Designing a minibinder against a Mesonia META domain-containing protein

The target, a META domain-containing protein from Mesonia: MKNIGLVLIVMVFSVFGCKSPKEAVAELQSGKYDIVSINGEEIDDKAQVDINFNTEASRVTGSAGCNKYTASYTVENGMLEVKQAAVTKMSCMFMSIETQFLKAMSQVKSYKYKEDMILLLDENKNVILKGKK

The starting binder, 70 residues long: GKTARLYIYRFSDGLEIEVEIYEENGEKESDFFIYDNEPPEDEEEFLKNIKFMIKEEYPDIEFEEIDEDN

Modelled complex:
């Protein structure tokens, strides 16, 4: 094999160096996502369930349907754990959705990004929450 | 600015926080309750999370805590 071929391989490898293993876990980013499904079922968008991540404070806030909520979280290498939430004390027509959402949030163990969505997964890698930007 | 007054009530099975929002003129604008179904492992962090949520709506608010366990 010629030395020119070796140099070309090195150059191609260097260019494809930006092509790091795509299984590398994307860092969690601050931002708001509107929840569109819980445990595989679409929810009524009038419930206005959302998740607002603040990565500087390691906190999540939002609307769970009837109530506002806040919680701390920890994140490490794509693993995400949402701690106990503090929730306001109101009732409305979306309490069933709210109960399902808060339960799903307590079961989150990891996340992944897909297009303009965040997928939150349980310990068995089932997608339990889908959020859209 | 506005003031948030937080009353801390401790029960054997949980924690309840009453929040009162006061205008600059001293009039109460609103109140509401925040609770959990079980005592938090870190009460100080739990209270900081509540204050964080309130500041999202009222960025310049001041806090006053009133511990009812006297």
């Amino acid at each position: 094999m010629k030395n020119i071929g070796l140099v070309l391989i090195v150059m191609v490898f260097s260019v494809f160096g930006c092509k790091s293993p795509k299984e590398a876990v994307a860092e969690l980013q601050s931002g708001k996502y509107d929840i569109v499904s819980i445990n595989g079922e679409e929810i009524d968008d009038k419930a206005q369930v959302d998740i607002n991540f603040n990565t500087e404070a390691s906190r999540v806030t939002g609307s769970a349907g009837c109530n506002k909520y806040t919680a701390s979280y920890t994140v490490e290498n794509g693993m995400l754990e949402v701690k106990q939430a503090a929730v306001t004390k109101m009732s409305c027509m979306f309490m069933s959705i709210e109960t399902q959402f808060l339960k799903a949030m307590s079961q989150v163990k990891s996340y992944k990004y897909k297009e303009d969505m965040i997928l939150l997964l349980d310990e068995n890698k089932n997608v339990i929450l889908k959020g859209k930007k | 600015g506005k003031t948030a007054r937080l009353y801390i009530y401790r029960f054997s099975d949980g924690l309840e926080i009453e929040v009162e929002i006061y205008e600059e003129n001293g009039e109460k604008e609103s109140d509401f309750f925040i609770y959990d179904n079980e005592p938090p492992e870190d009460e100080e962090e739990f209270l900081k999370n509540i204050k964080f949520m309130i500041k999202e709506e009222y960025p310049d608010i001041e806090f006053e805590e009133i511990d009812e366990d006297n």

The binder's third strand pairs with the target's backbone at Val87 and Lys89, and the loop after it reaches target Gln84. Its first helix lies across the neighbouring target strands, around Arg59, Thr61, Thr70 and Ser72. All structures and binding effects here are computed, so experiments might show something different. Every mutation is in the binder, and each variant is made from, and compared with, the best design so far.

Variant 1. Ile34 packs against target Ala86, Val87 and Thr88, Lys48 grazes target Arg59, and Phe52 rests on target Asn54, Ala57, Arg59 and Thr61. What follows from changing isoleucine 34 to tyrosine, lysine 48 to tryptophan and phenylalanine 52 to histidine? Result: Predicted binding is reduced, and the binder cannot be placed reliably. Tyrosine may crowd the strand pairing, or histidine may cover its patch poorly, but the effects cannot be separated.

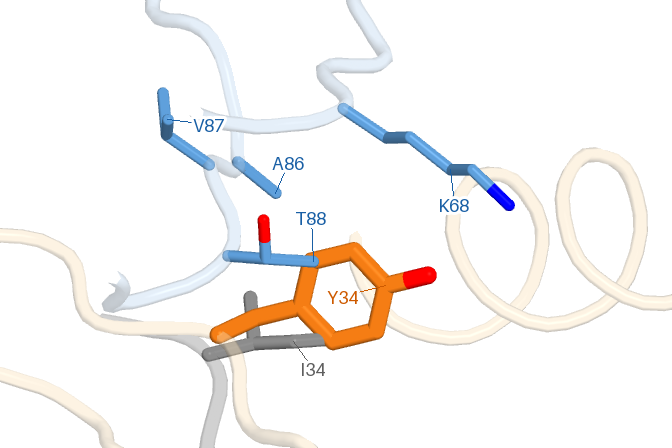
Isoleucine 34 to tyrosine, with the old side chain gray, the new one orange, and target Lys68, Ala86, Val87 and Thr88 blue. Each close-up shows one of several predicted models, with close polar atoms joined by dashes; the discussion ignores those that don't recur across predictions.

Variant 2. Pro39, in the loop, only brushes target Gln84. Does proline 39 to tyrosine make a difference? Result: The mutation is predicted to be neutral and is not kept. Tyrosine makes just as little contact, so the ring probably finds nothing to bury against.

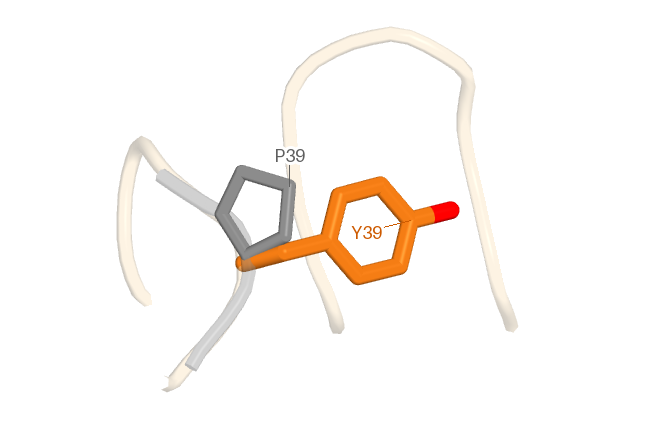
Proline 39 to tyrosine, with no target residue near enough to draw.

Variant 3. Next to that proline, Glu38 hydrogen-bonds through its backbone to target Gln84. How does the binder fare with glutamate 38 to alanine and proline 39 to threonine? Result: It is predicted to bind worse, with no dependable pose. Since tyrosine could replace the proline, the loss of glutamate or a specific effect of threonine may be responsible.

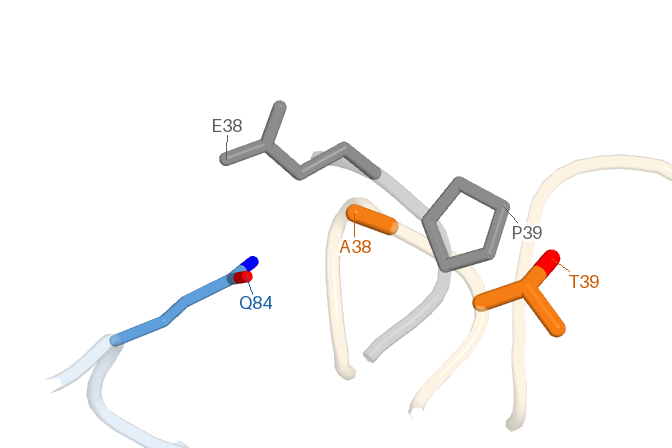
Glutamate 38 to alanine and proline 39 to threonine, beside target Gln84.

Variant 4. Asp31 has no lasting contact with the target, while Ile34 sits on target Ala86, Val87 and Thr88. What do aspartate 31 to glutamate and isoleucine 34 to leucine do? Result: Computed binding goes up, and both are carried forward. Glu31 stays out of contact and Leu34 covers the same residues as before. Leucine, which branches farther from the backbone, may fit more comfortably, although it is not tested alone.

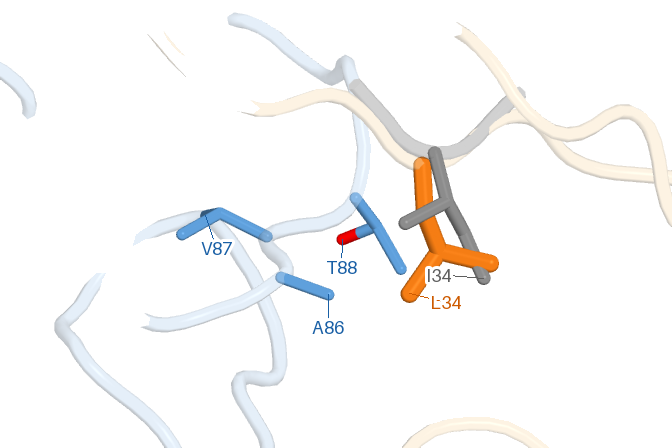
Isoleucine 34 to leucine, against target Ala86, Val87 and Thr88.

Variant 5. Lys48 lies at the fringe of the interface, just reaching target Arg59. What is the effect of lysine 48 to glutamate? Result: The mutation is predicted to be beneficial and joins the best design so far. Glu48 still makes little contact, but binder Glu45 gains a salt bridge with target Lys83, and binder Asn49 trades packing on target Ser72 for a hydrogen bond. A negative charge probably suits the nearby arginine better than a positive one.

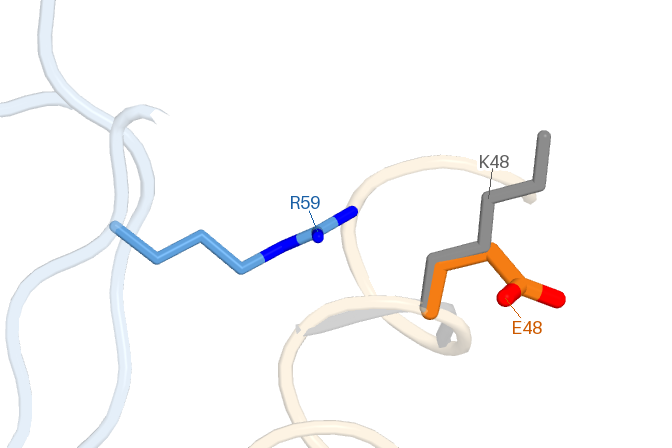
Lysine 48 to glutamate, near target Arg59.

Variant 6. Leu15 makes no steady target contact. Glu45 engages target Ser72 and Lys83, and Asn49 touches target Arg59, Thr70, Ala71 and Ser72. What happens with leucine 15 to isoleucine, glutamate 45 to aspartate and asparagine 49 to serine? Result: Predicted binding is greatly improved, and all three are kept. Ile15 remains away from the target. Asp45 switches its salt bridge to target Arg59 and still hydrogen-bonds to Ser72, while Ser49 bonds to target Arg59, Thr70 and the backbone of Ser72. Binder Pro39 and Glu41 gain backbone hydrogen bonds to target Gln84, though binder Glu56 and Glu57 lose polar contacts. Shorter side chains may let the helix settle closer, but no single mutation can be credited.

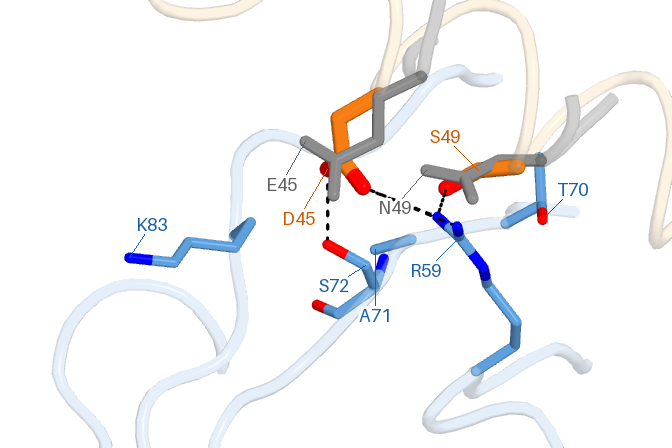
Asparagine 49 to serine and glutamate 45 to aspartate, among target Arg59, Thr70, Ala71, Ser72 and Lys83.

Variant 7. Asp45 now links target Arg59 and Ser72, and Glu56 packs against and hydrogen-bonds to target Thr61. How do aspartate 45 to glutamate and glutamate 56 to serine compare? Result: Computed binding goes down. Glu45 keeps Ser72 but loses Arg59, Ser56 has no steady contact, and binder Ser49 loses hydrogen bonds to target Arg59 and Ser72. One side chain seems too long for the polar network and the other too short to reach.

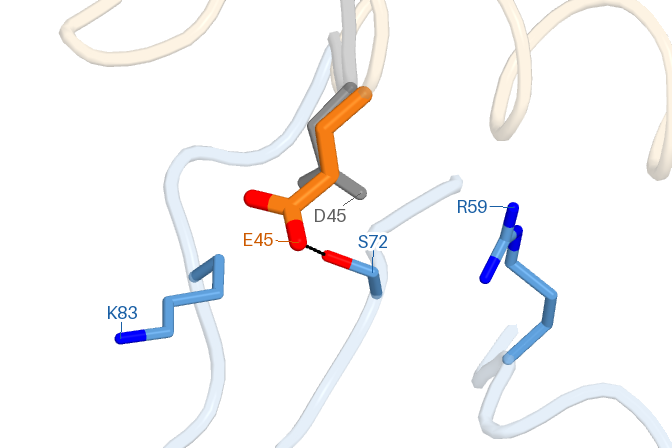
Aspartate 45 to glutamate, with target Arg59, Ser72 and Lys83.

Variant 8. Glu16 forms a salt bridge with target Lys89, Leu34 covers target Ala86 to Thr88, and Glu38 bonds to target Gln84. What comes of glutamate 16 to alanine, leucine 34 to asparagine and glutamate 38 to serine? Result: The set is predicted to be strongly deleterious, and the pose becomes uncertain. Removing a charge pair and making a hydrophobic contact polar could both contribute.

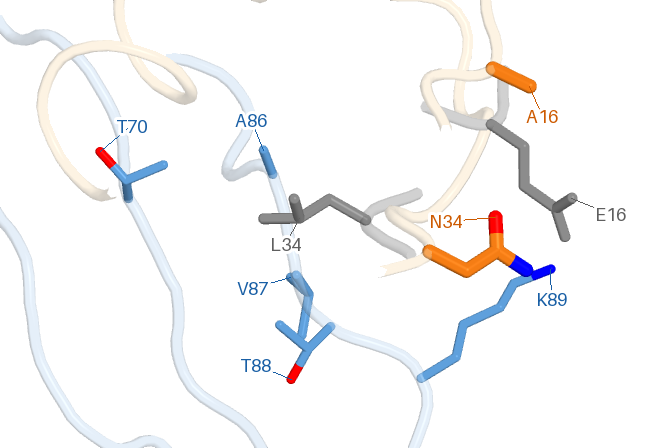
Leucine 34 to asparagine and glutamate 16 to alanine, with target Thr70 and Ala86 to Lys89.

Variant 9. With Glu16 paired to target Lys89 and Leu34 on target Ala86 to Thr88, what do glutamate 16 to arginine and leucine 34 to isoleucine do? Result: This variant is predicted to bind far worse. Arg16 has no steady partner. Ile34 touches the same residues as leucine, but binder Tyr35 loses its backbone bond to target Val87. Repulsion from Lys89 and a shifted strand are both plausible causes.

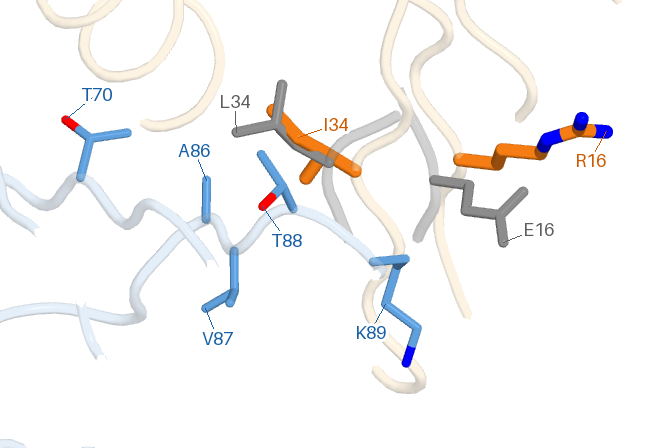
Leucine 34 to isoleucine and glutamate 16 to arginine, with target Thr70 and Ala86 to Lys89.

Variant 10. Asp45 bonds to target Arg59 and Ser72, and Phe52 covers target Asn54, Ala57, Arg59 and Thr61. What is expected from aspartate 45 to glutamate and phenylalanine 52 to glutamate? Result: The pair is expected to hurt binding badly, and no reliable pose emerges. The drop exceeds that of variant 7, which also has Glu45, suggesting that the aromatic packing at position 52 matters.

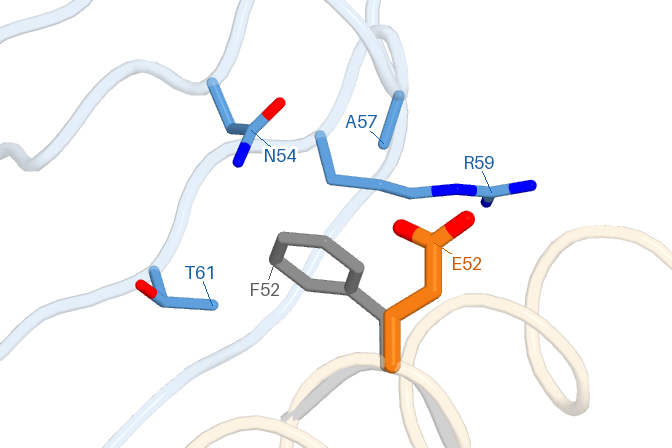
Phenylalanine 52 to glutamate, with the variant overlaid on the earlier design's pose beside target Asn54, Ala57, Arg59 and Thr61.

Variant 11. Glu41 uses its backbone to bond to target Gln84, and Glu48 skims target Arg59. What about glutamate 41 to glutamine and glutamate 48 to aspartate? Result: Predicted binding is essentially unchanged, and neither is adopted. Gln41 keeps the backbone bond and Asp48 keeps the negative charge near Arg59, which may be all these positions need.

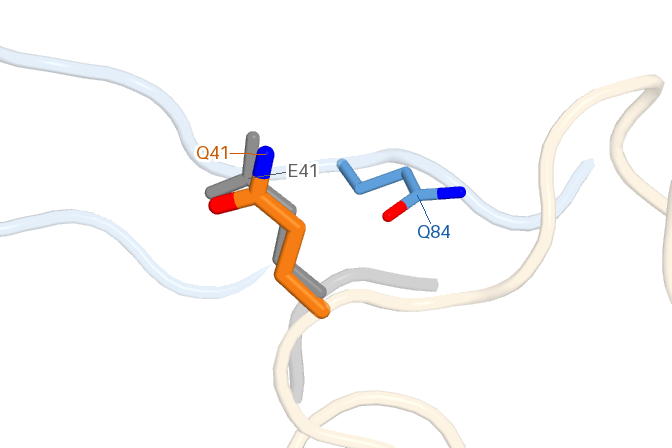
Glutamate 41 to glutamine, next to target Gln84.

Variant 12. Phe46 packs against target Ala86, and Glu56 reaches target Thr61. How do phenylalanine 46 to tyrosine and glutamate 56 to aspartate turn out? Result: Computed binding falls sharply. Tyr46 still meets Ala86, but Asp56 loses Thr61. Binder Tyr35 stops packing on target Val87 and Thr88, and binder Pro39 loses its bond to target Gln84. The added hydroxyl may disturb the strand and loop, while aspartate appears too short.

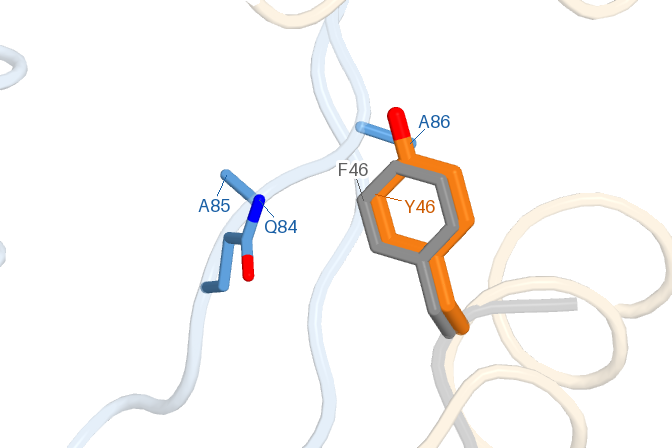
Phenylalanine 46 to tyrosine, with target Gln84, Ala85 and Ala86.

Variant 13. Tyr35 pairs with the backbone of target Val87 and packs along Val87 to Lys89, while Asp36 hydrogen-bonds to and packs on target Gln84. What follows from tyrosine 35 to glutamate and aspartate 36 to leucine? Result: The variant is predicted to bind better and becomes the best design so far. Glu35 gives up some packing but keeps the backbone bond and adds a salt bridge with target Lys89. Leu36 packs on target Gln84, which binder Glu38 now bonds through its side chain. The new charge pair is a likely contributor, though leucine may help too.

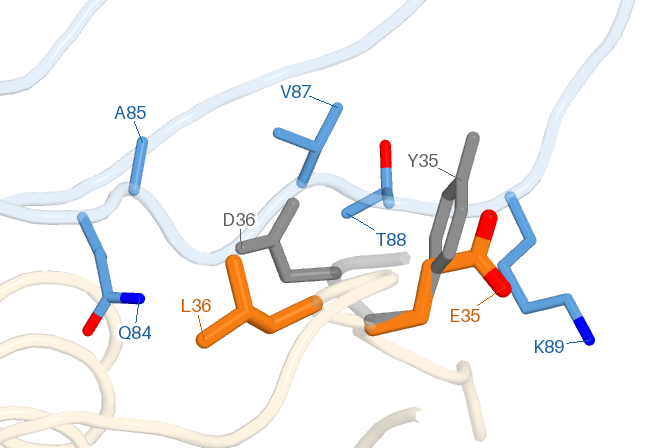
Tyrosine 35 to glutamate and aspartate 36 to leucine, with target Gln84, Ala85, Val87, Thr88 and Lys89.

Variant 14. Glu56 both touches and hydrogen-bonds to target Thr61. What does glutamate 56 to lysine do? Result: The charge reversal is predicted to be neutral and is not retained. Lys56 still hydrogen-bonds to Thr61, whereas the shorter serine and aspartate lose contact, so reach seems to matter more than charge.

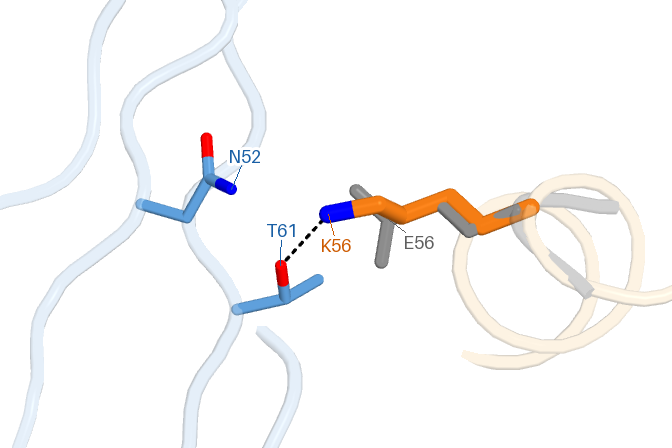
Glutamate 56 to lysine, near target Asn52 and Thr61.

Variant 15. Leu34 rests on target Ala86 to Thr88, and Pro40 scarcely meets target Gln84. What happens with leucine 34 to phenylalanine and proline 40 to tryptophan? Result: Predicted binding is greatly reduced. Both new residues touch what the old ones did, so the contacts do not explain the loss. Crowding at position 34 or a loosened loop is possible.

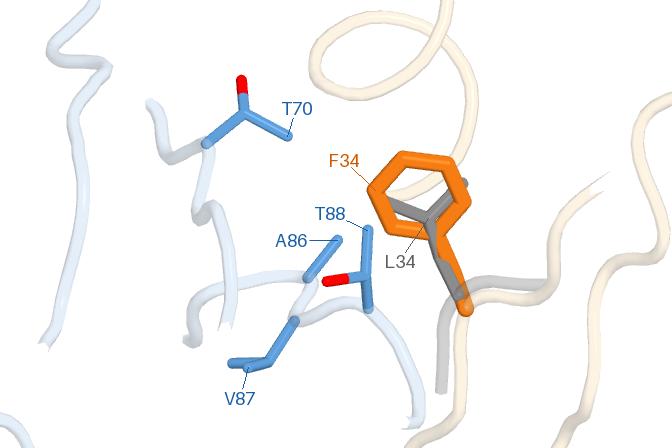
Leucine 34 to phenylalanine, with target Thr70, Ala86, Val87 and Thr88.

Variant 16. Leu34 packs on target Ala86, Val87 and Thr88. What is the effect of leucine 34 to lysine alone? Result: It is predicted to be highly deleterious. Lys34 loses that packing and bonds to the backbone of target Val87, while binder Phe33 and Glu35 lose their backbone bonds to target Lys89 and Val87. The strand appears to slip out of register, perhaps to avoid burying a charge.

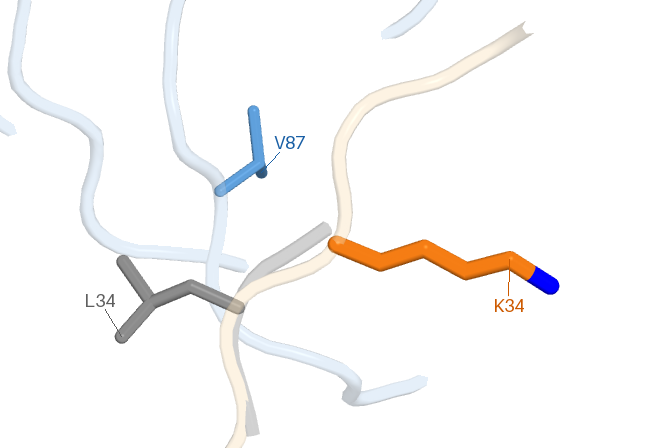
Leucine 34 to lysine, with the old binder overlaid on the new pose beside target Val87.

Variant 17. Asp45 holds target Arg59 and Ser72, and Ile50 packs against target Ala86. How does the binder respond to aspartate 45 to glycine and isoleucine 50 to tyrosine? Result: Computed binding drops steeply, leaving no trustworthy pose. Glycine cannot form the salt bridge and tends to weaken helices, and tyrosine may be too bulky beside Ala86. Either could be responsible.

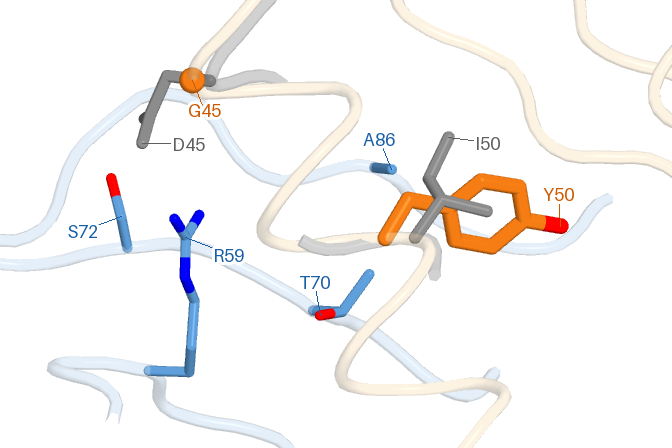
Aspartate 45 to glycine and isoleucine 50 to tyrosine, with the variant overlaid on the earlier design's pose beside target Arg59, Thr70, Ser72 and Ala86.

The best design overall is variant 13, which also carries the mutations of variants 4, 5 and 6. It is predicted to bind far better than the starting binder, with a confidently modelled interface.

Its sequence: GKTARLYIYRFSDGIEIEVEIYEENGEKESEFFLELNEPPEDEEDFLESIKFMIKEEYPDIEFEEIDEDN

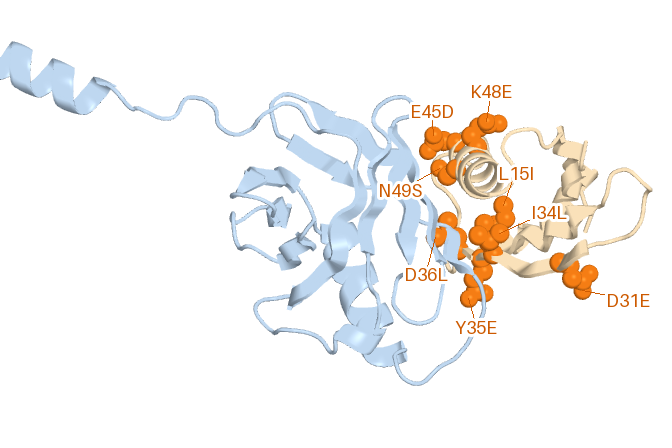
The whole final complex, with the target pale blue, the binder pale orange and the side chains that differ from the start as orange spheres.

For this target, the predictions favor a binder strand paired through positions 33 and 35 with the backbone of target Lys89 and Val87. Leucine is the preferred residue at binder position 34, joining binder Phe46 and Ile50 in a hydrophobic cluster around target Ala86. Acidic side chains are favored near the target's positive charges: binder Glu16 and Glu35 at Lys89, and binder Asp45 and an acidic residue 48 near Arg59. Along the binder's helix, the favored pattern is a small polar Ser49 against target Thr70 to Ser72, an aromatic Phe52 over target Asn54, Ala57, Arg59 and Thr61, and a long polar residue 56 reaching Thr61. Binder Leu36 and the following loop hold target Gln84, with some tolerance at positions 39 and 41.

The predictions argue most directly against lysine at binder positions 34 and 48. Less certainly, because these mutations come in combinations, they disfavor aromatic or polar residues at 34, tyrosine at 46 or 50, loss of the glutamates at 16 and 38, replacement of Asp45 or Phe52, and a short side chain at 56.